Designing a minibinder against a Pseudomonas LTXXQ domain protein

The target was an LTXXQ domain protein from Pseudomonas, possibly a single domain of it. Its binding site was largely helical, mixing basic side chains with methionines and aromatic rings.

Target sequence: MRKILTAALLTLTLPTLAMAMPENGMRHGGEHAGGHHSRMLEHLDLSKEQHREIRKLMGEQMKSRHEITQRYLEKLPAAERKAMQDELKAARDKQHSAIRALLKPEQQKAFDEQLKKMQERHAERKAFKAWQAEQASKAE

Starting binder, 75 residues: GLELSEENVSPEELMELAEERFEKGLIDAEEYEDLKEDLGYFAGDMEYLKDVLNMLRHPKEWKKFRKEKKKKKKQ

Here is the predicted structure of the unmutated complex.
């Protein structure tokens, strides 16, 4: 079960990464959990406790990496940060359209349905936040 | 330990939290696989990342919300 789920994560991450960084997407399947350290650790016969503690350290490193990056990005004026986000979204959409243009009609249909499902799931998680606020109001 | 906040959350941190929730039975395999796909596509969308963090922090409420939405759409 776990090996199947891990392989599915790698597969989904590689073909669907929208940031136009295919080398990262293709190589980063294992790096979502500190991938280069994962390769180093595969041969060490770690105990369950060691695995748990190392995973925790990897998570802390990923959080530190994210926080450091955000701290430097926050030095940009707010308008430029928004412009950057807009450009990233536009680049993702452009790549999505370019990929779609390579597909046959049956493949395009499946591709569109997959994106629609992803967008519906996104909207559902957003609606959940509104539902939580409604539930808290009723309990008061 | 590891402290997750809405303003600093990353896709990698969310995948770790999602895996933990899955291992504890708090989200099922279908939800876990969906998150992996969606986090790949929406990785640059901070509002999306915050919404996922909120869902992973409240998995029992999430299940209740999903059940209520399914009942309303089934009619």

All structures and binding outcomes here were predicted by computer, not measured.

Initially, the binder's opening loop and helix 1 lay against target Met62, Lys63 and His66. Helix 2 met target Met118 and Arg121, while helices 3 and 4 covered the target from His122 to Gln132. Each mutant was built on the best binder so far, the incumbent, and its mutations were carried forward only if it did better.

1. Ser10→Trp with Phe65→Val decreased predicted affinity. In the binder's opening loop, tryptophan lay against target His66 just as serine had. In helix 4, valine still met target Phe128 and Trp131 but no longer reached Glu124 or Ala127, and neighboring binder residues lost their hold on Trp131. Removing the ring plausibly loosened this aromatic patch.

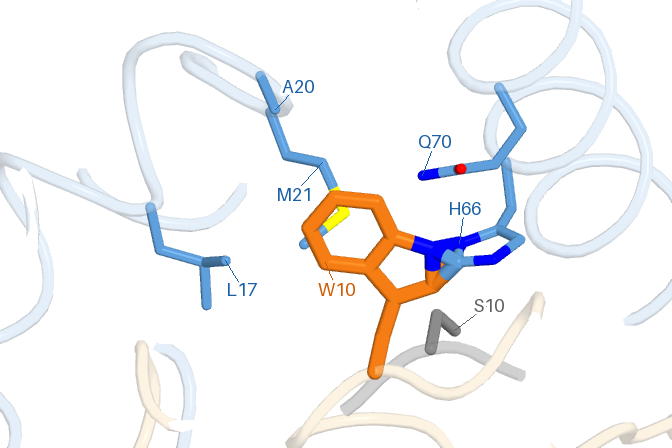
Ser10→Trp near target His66 and Gln70, with the old side chain gray, the new one orange and target residues blue. In every panel, a dashed line is a polar contact in that particular model; a bond that most other predictions lack is treated as absent in the text.

2. Glu3→Trp, Leu35→Val and Met46→Ala left predicted affinity about level. Binder positions 3 (loop) and 35 (helix 2) only grazed target Lys63 and Arg125, respectively, before and after, while Ala46 in helix 3 just brushed target Gln85. Such marginal contacts apparently mattered little.

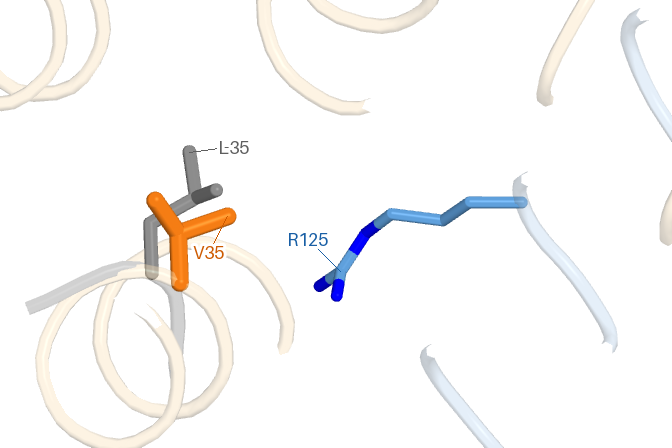
Leu35→Val beside target Arg125.

3. Glu16→Leu with Tyr48→Val increased predicted affinity, giving a new incumbent. In helix 1, leucine kept the contact with target Met62 and added Gly59, a surface suited to a nonpolar side chain. In helix 3, valine retained tyrosine's contact with target His122. The binder also shifted, pairing its Glu23 with target Arg55, so the gain had several possible sources.

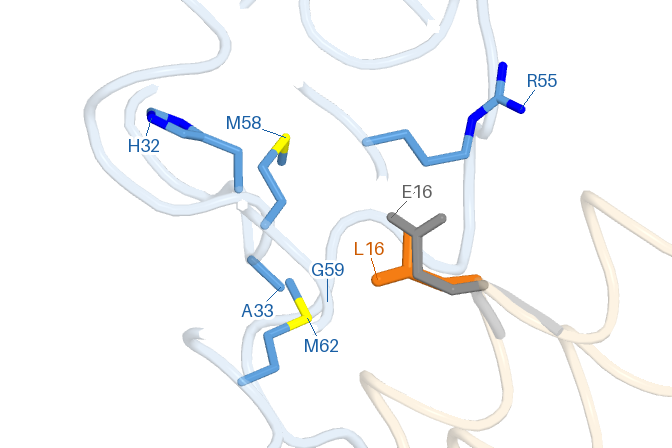
Glu16→Leu near target Arg55, Gly59 and Met62.

4. Pro11→Thr, Glu13→Lys and Tyr41→Arg were disfavored by the calculation. Tyr41 in binder helix 2 had nestled among target Arg92, His96, Leu115 and Met118; arginine kept only Met118, perhaps because its charge suited this basic, partly greasy pocket poorly. In helix 1, position 11 made no lasting contact and position 13 remained peripheral.

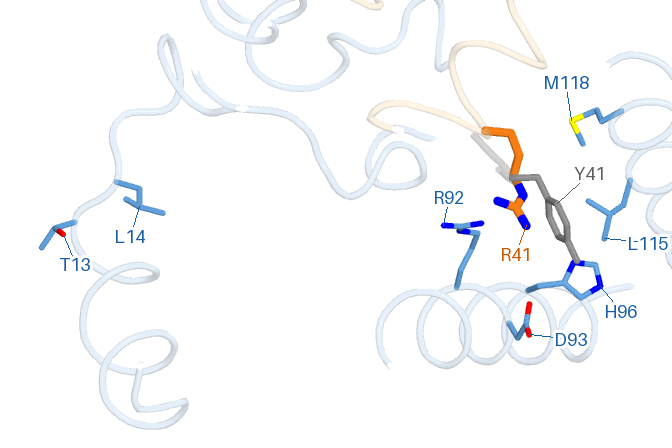
Tyr41→Arg among target Arg92, His96, Leu115 and Met118.

5. With Glu13→Leu, Val48→Tyr and Lys69→Arg, predicted affinity decreased. Leucine settled against target Lys63 and His66, which glutamate had only skimmed. Tyrosine added a hydrogen bond to target Arg125, and arginine in helix 4 preserved the salt bridge to target Glu124. Binder Val52 lost contact with target Arg125, but otherwise the contacts did not explain the decline.

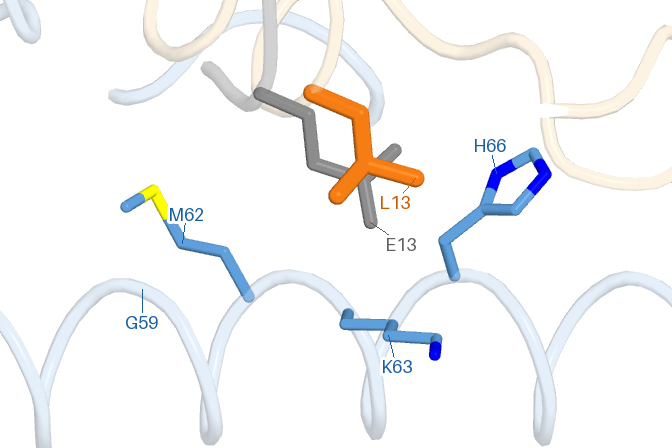
Glu13→Leu near target Met62, Lys63 and His66.

6. Val9→Ala with Gly40→Thr was favored by the calculation, and both were kept. Binder loop position 9 still grazed target His66, while position 40 in helix 2 traded a faint contact with target Pro15 for one with Leu17. The benefit may have been indirect, since binder Phe42 and Asp45 now engaged target Arg92, through packing and a salt bridge respectively.

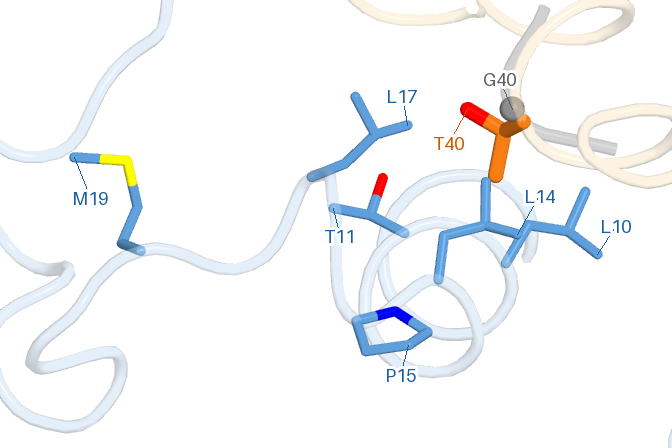
Gly40→Thr near target Pro15 and Leu17.

7. Asn8→Glu, Glu13→Leu and Met46→Glu increased predicted affinity, and this mutant became the incumbent. Binder loop position 8 gave up a hydrogen bond to target His66 but now lay against both it and Lys63, whose charge complemented glutamate. Leucine added target His66 to existing contacts with Met62 and Lys63, while binder position 46 kept its backbone hydrogen bond to target Gln85. In the shifted pose, binder Glu12 also paired with target Arg65. No single mutation could take the credit.

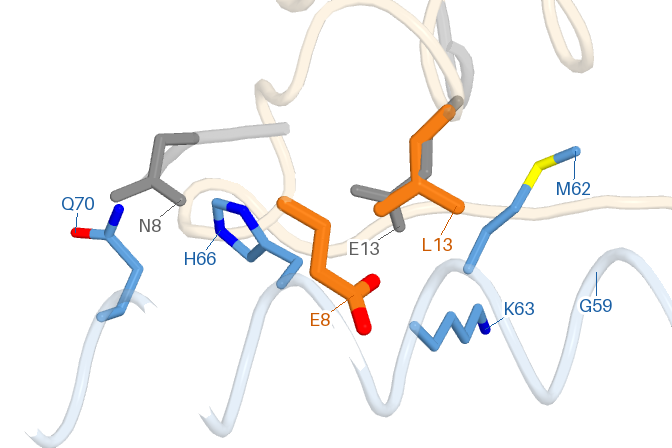
Glu13→Leu and Asn8→Glu near target Met62, Lys63 and His66.

8. Glu8→Gln with Tyr41→Met decreased predicted affinity sharply. Glutamine lost the contact with target Lys63. Methionine reached target Leu9 and Phe111 but abandoned Arg92 and Leu115. The missing charge, the missing ring or both could have been responsible.

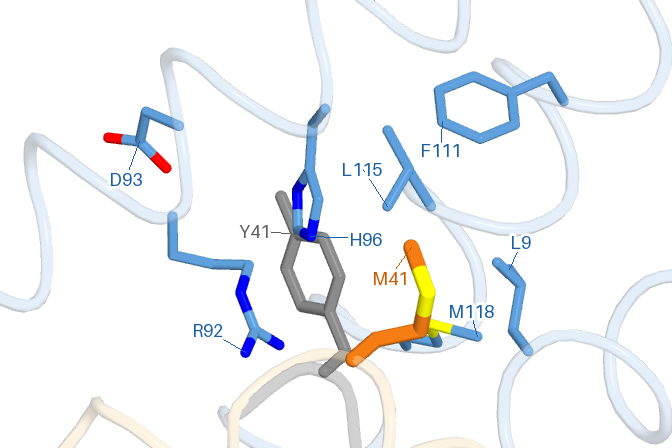
Tyr41→Met among target Leu9, Arg92, His96, Phe111 and Met118.

9. Glu7→Thr, Glu20→Pro and Asp38→Glu were strongly disfavored by the calculation. Binder loop position 7 kept its backbone hydrogen bond to target His66, and position 38 in helix 2 still bridged target Arg121 and Arg125. Binder position 20 hardly met the target, but proline may have strained helix 1. Elsewhere, binder Phe42 and Asp45 let go of target Arg92.

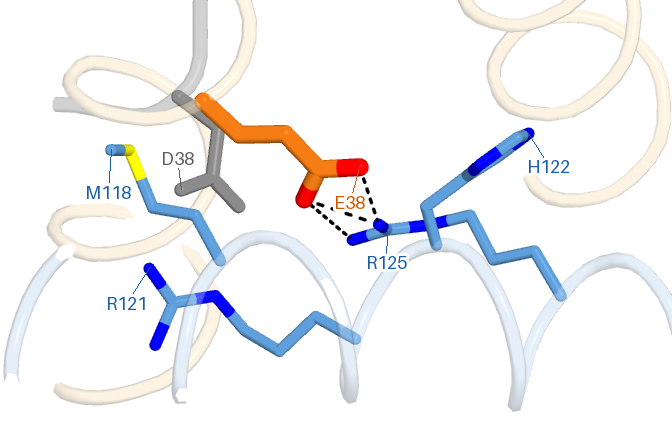
Asp38→Glu near target Arg121 and Arg125.

10. After Glu19→Gln and Tyr41→Phe, predicted affinity was essentially unchanged, so the incumbent stayed. Phenylalanine preserved tyrosine's packing partners, suggesting that the ring mattered more than the hydroxyl. Glutamine in helix 1 lost a salt bridge to target Arg55, possibly offset by a new one between binder Glu46 and target Arg81.

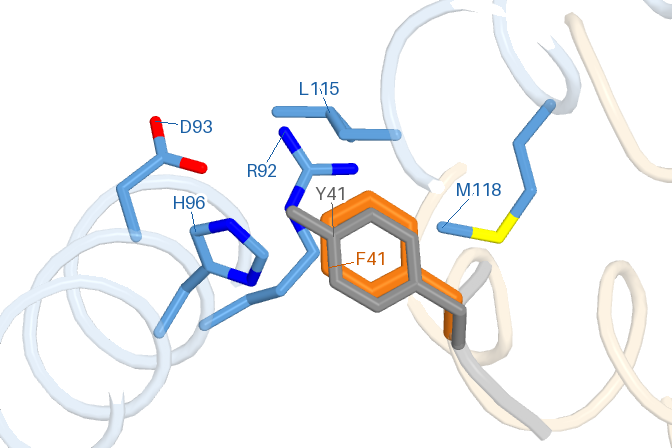
Tyr41→Phe among target Arg92, His96, Leu115 and Met118.

11. Glu12→Thr with Leu16→Trp, both in helix 1, caused a large decrease in predicted affinity. Threonine still touched target Met62 but could not keep the salt bridge to Arg65. Tryptophan made fuller contact than leucine, lying against target Arg55, Met58 and Met62, yet the binder's opening loop lost contacts with target Lys63 and His66. Added bulk apparently could not repay those losses.

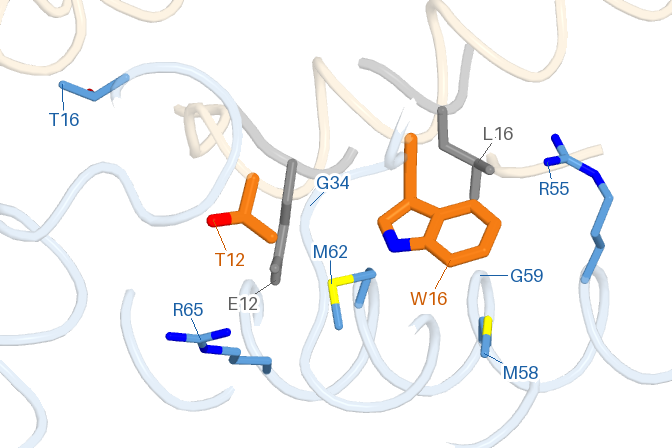
Glu12→Thr and Leu16→Trp near target Arg55, Met58, Met62 and Arg65.

12. Gly44→Asp, Asp51→Asn and Lys69→Arg made no appreciable difference to predicted affinity. Aspartate, in the loop after helix 2, leaned on target Leu88, and arginine maintained the pairing with target Glu124. Asparagine in helix 3 lost the salt bridge to target Lys129 and loosened against His122. Gains and losses may have cancelled.

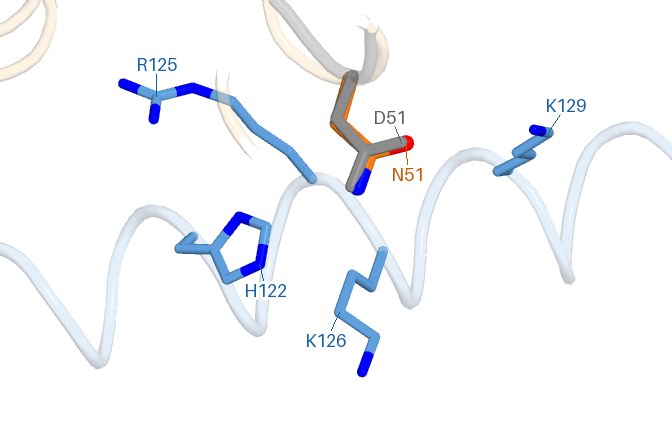
Asp51→Asn near target His122 and Lys129.

13. Glu8→Tyr with Gly44→Ile was disfavored by the calculation. Isoleucine added packing against target Leu88 and Lys89, but tyrosine kept only target His66, losing Lys63. As the binder shifted, its opening loop shed backbone hydrogen bonds and its Glu12 parted from target Arg65, which probably outweighed the new packing.

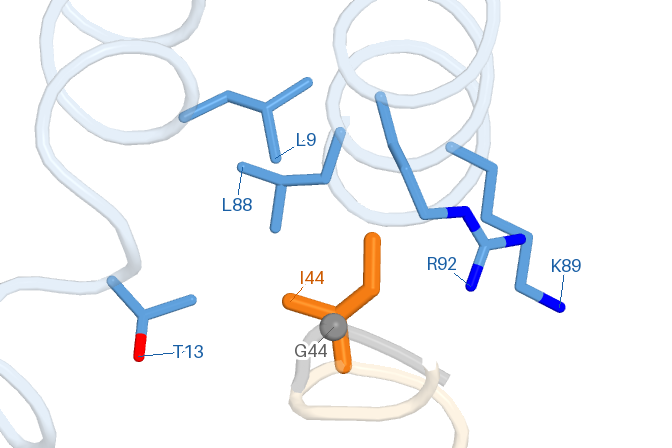
Gly44→Ile near target Leu88, Lys89 and Arg92.

14. Glu20→Arg, Glu23→Gln and Lys69→Ala decreased predicted affinity. None of the new side chains held a lasting contact. Salt bridges from binder position 23 in helix 1 to target Arg55, and from binder position 69 to target Glu124, disappeared, and new ones elsewhere seemingly did not compensate.

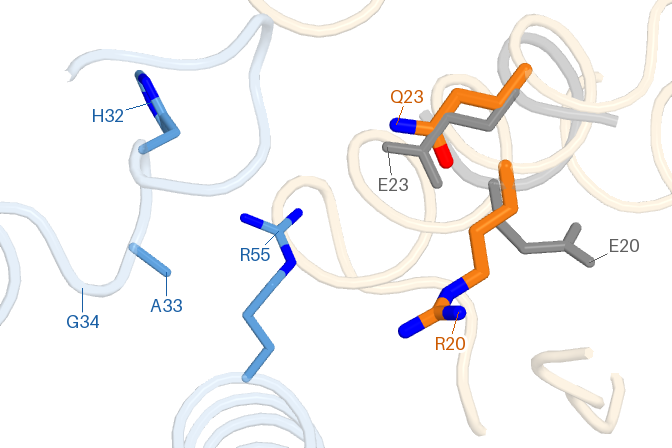
Glu23→Gln and Glu20→Arg near target His32 and Arg55.

15. With Glu8→Tyr and His58→Val, predicted affinity decreased steeply. Tyrosine met target His66 and Gln70 but not Lys63, and the shifted binder again lost its salt bridge to target Arg65. Valine, in the loop before helix 4, touched target Phe128 as histidine had. The contacts left the size of the drop unexplained.

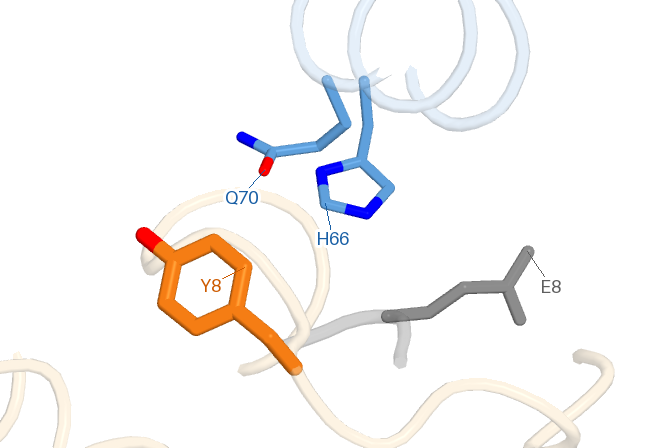
Glu8→Tyr near target His66 and Gln70, with the old binder laid onto the new pose.

16. Asp38→Glu with Tyr41→Trp was disfavored by the calculation. Glutamate kept target Arg125 but lost Arg121. Tryptophan reached target Ile99 and Phe111 at the expense of Arg92 and Leu115, and binder Glu37 came away from target Gln114 and Met118. The larger side chains may have unsettled the fit of helix 2.

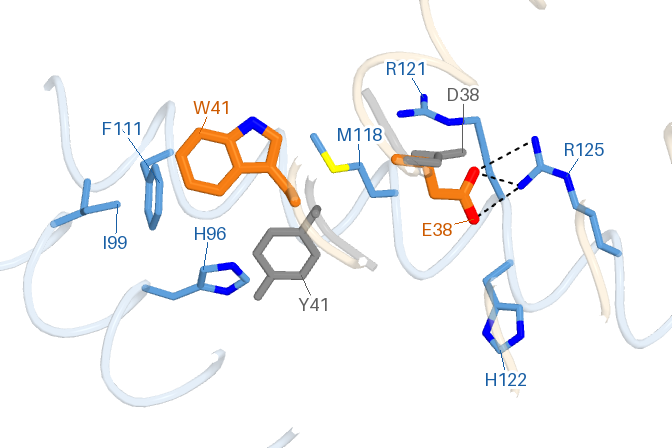
Tyr41→Trp and Asp38→Glu near target His96, Phe111, Arg121 and Arg125.

The best design was mutant 7, with a confidently modelled interface and predicted affinity far above the start. It carried Asn8→Glu, Val9→Ala, Glu13→Leu, Glu16→Leu, Gly40→Thr, Met46→Glu and Tyr48→Val.

Final sequence: GLELSEEEASPELLMLLAEERFEKGLIDAEEYEDLKEDLTYFAGDEEVLKDVLNMLRHPKEWKKFRKEKKKKKKQ

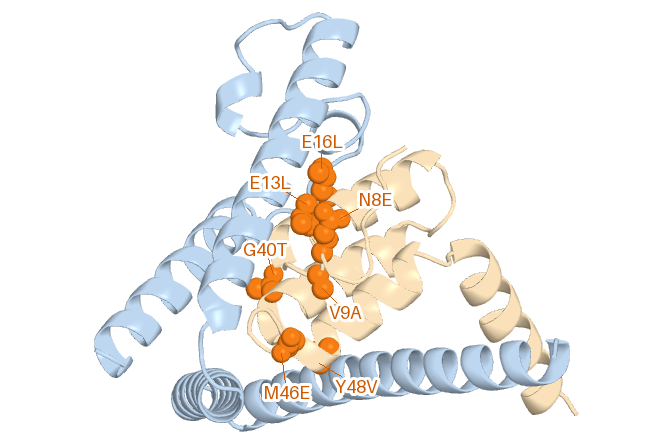
The final complex, with the target pale blue, the binder pale orange and side chains that differ from the start as orange spheres.

Overall, the predictions favored aromatic anchors surrounded by acidic side chains. Binder position 41 suited tyrosine or phenylalanine against target Arg92, His96, Leu115 and Met118. Binder Phe65 and the unvaried Trp62 covered the patch around target Phe128 and Trp131. Leucines at binder positions 13 and 16, near target Met62, and valine at 48 belonged to favored combinations, although Leu13 also appeared in a disfavored one. Acids at binder positions 8, 12, 23, 38 and 45 complemented target Lys63, Arg65, Arg55, Arg121 and Arg92, respectively.

Because mutations always came in groups, individual preferences remained inferences. With that caution, the predictions argued against arginine, methionine or tryptophan at binder position 41, shrinking Phe65, placing proline within helix 1, and removing the acids at positions 8, 12 and 23.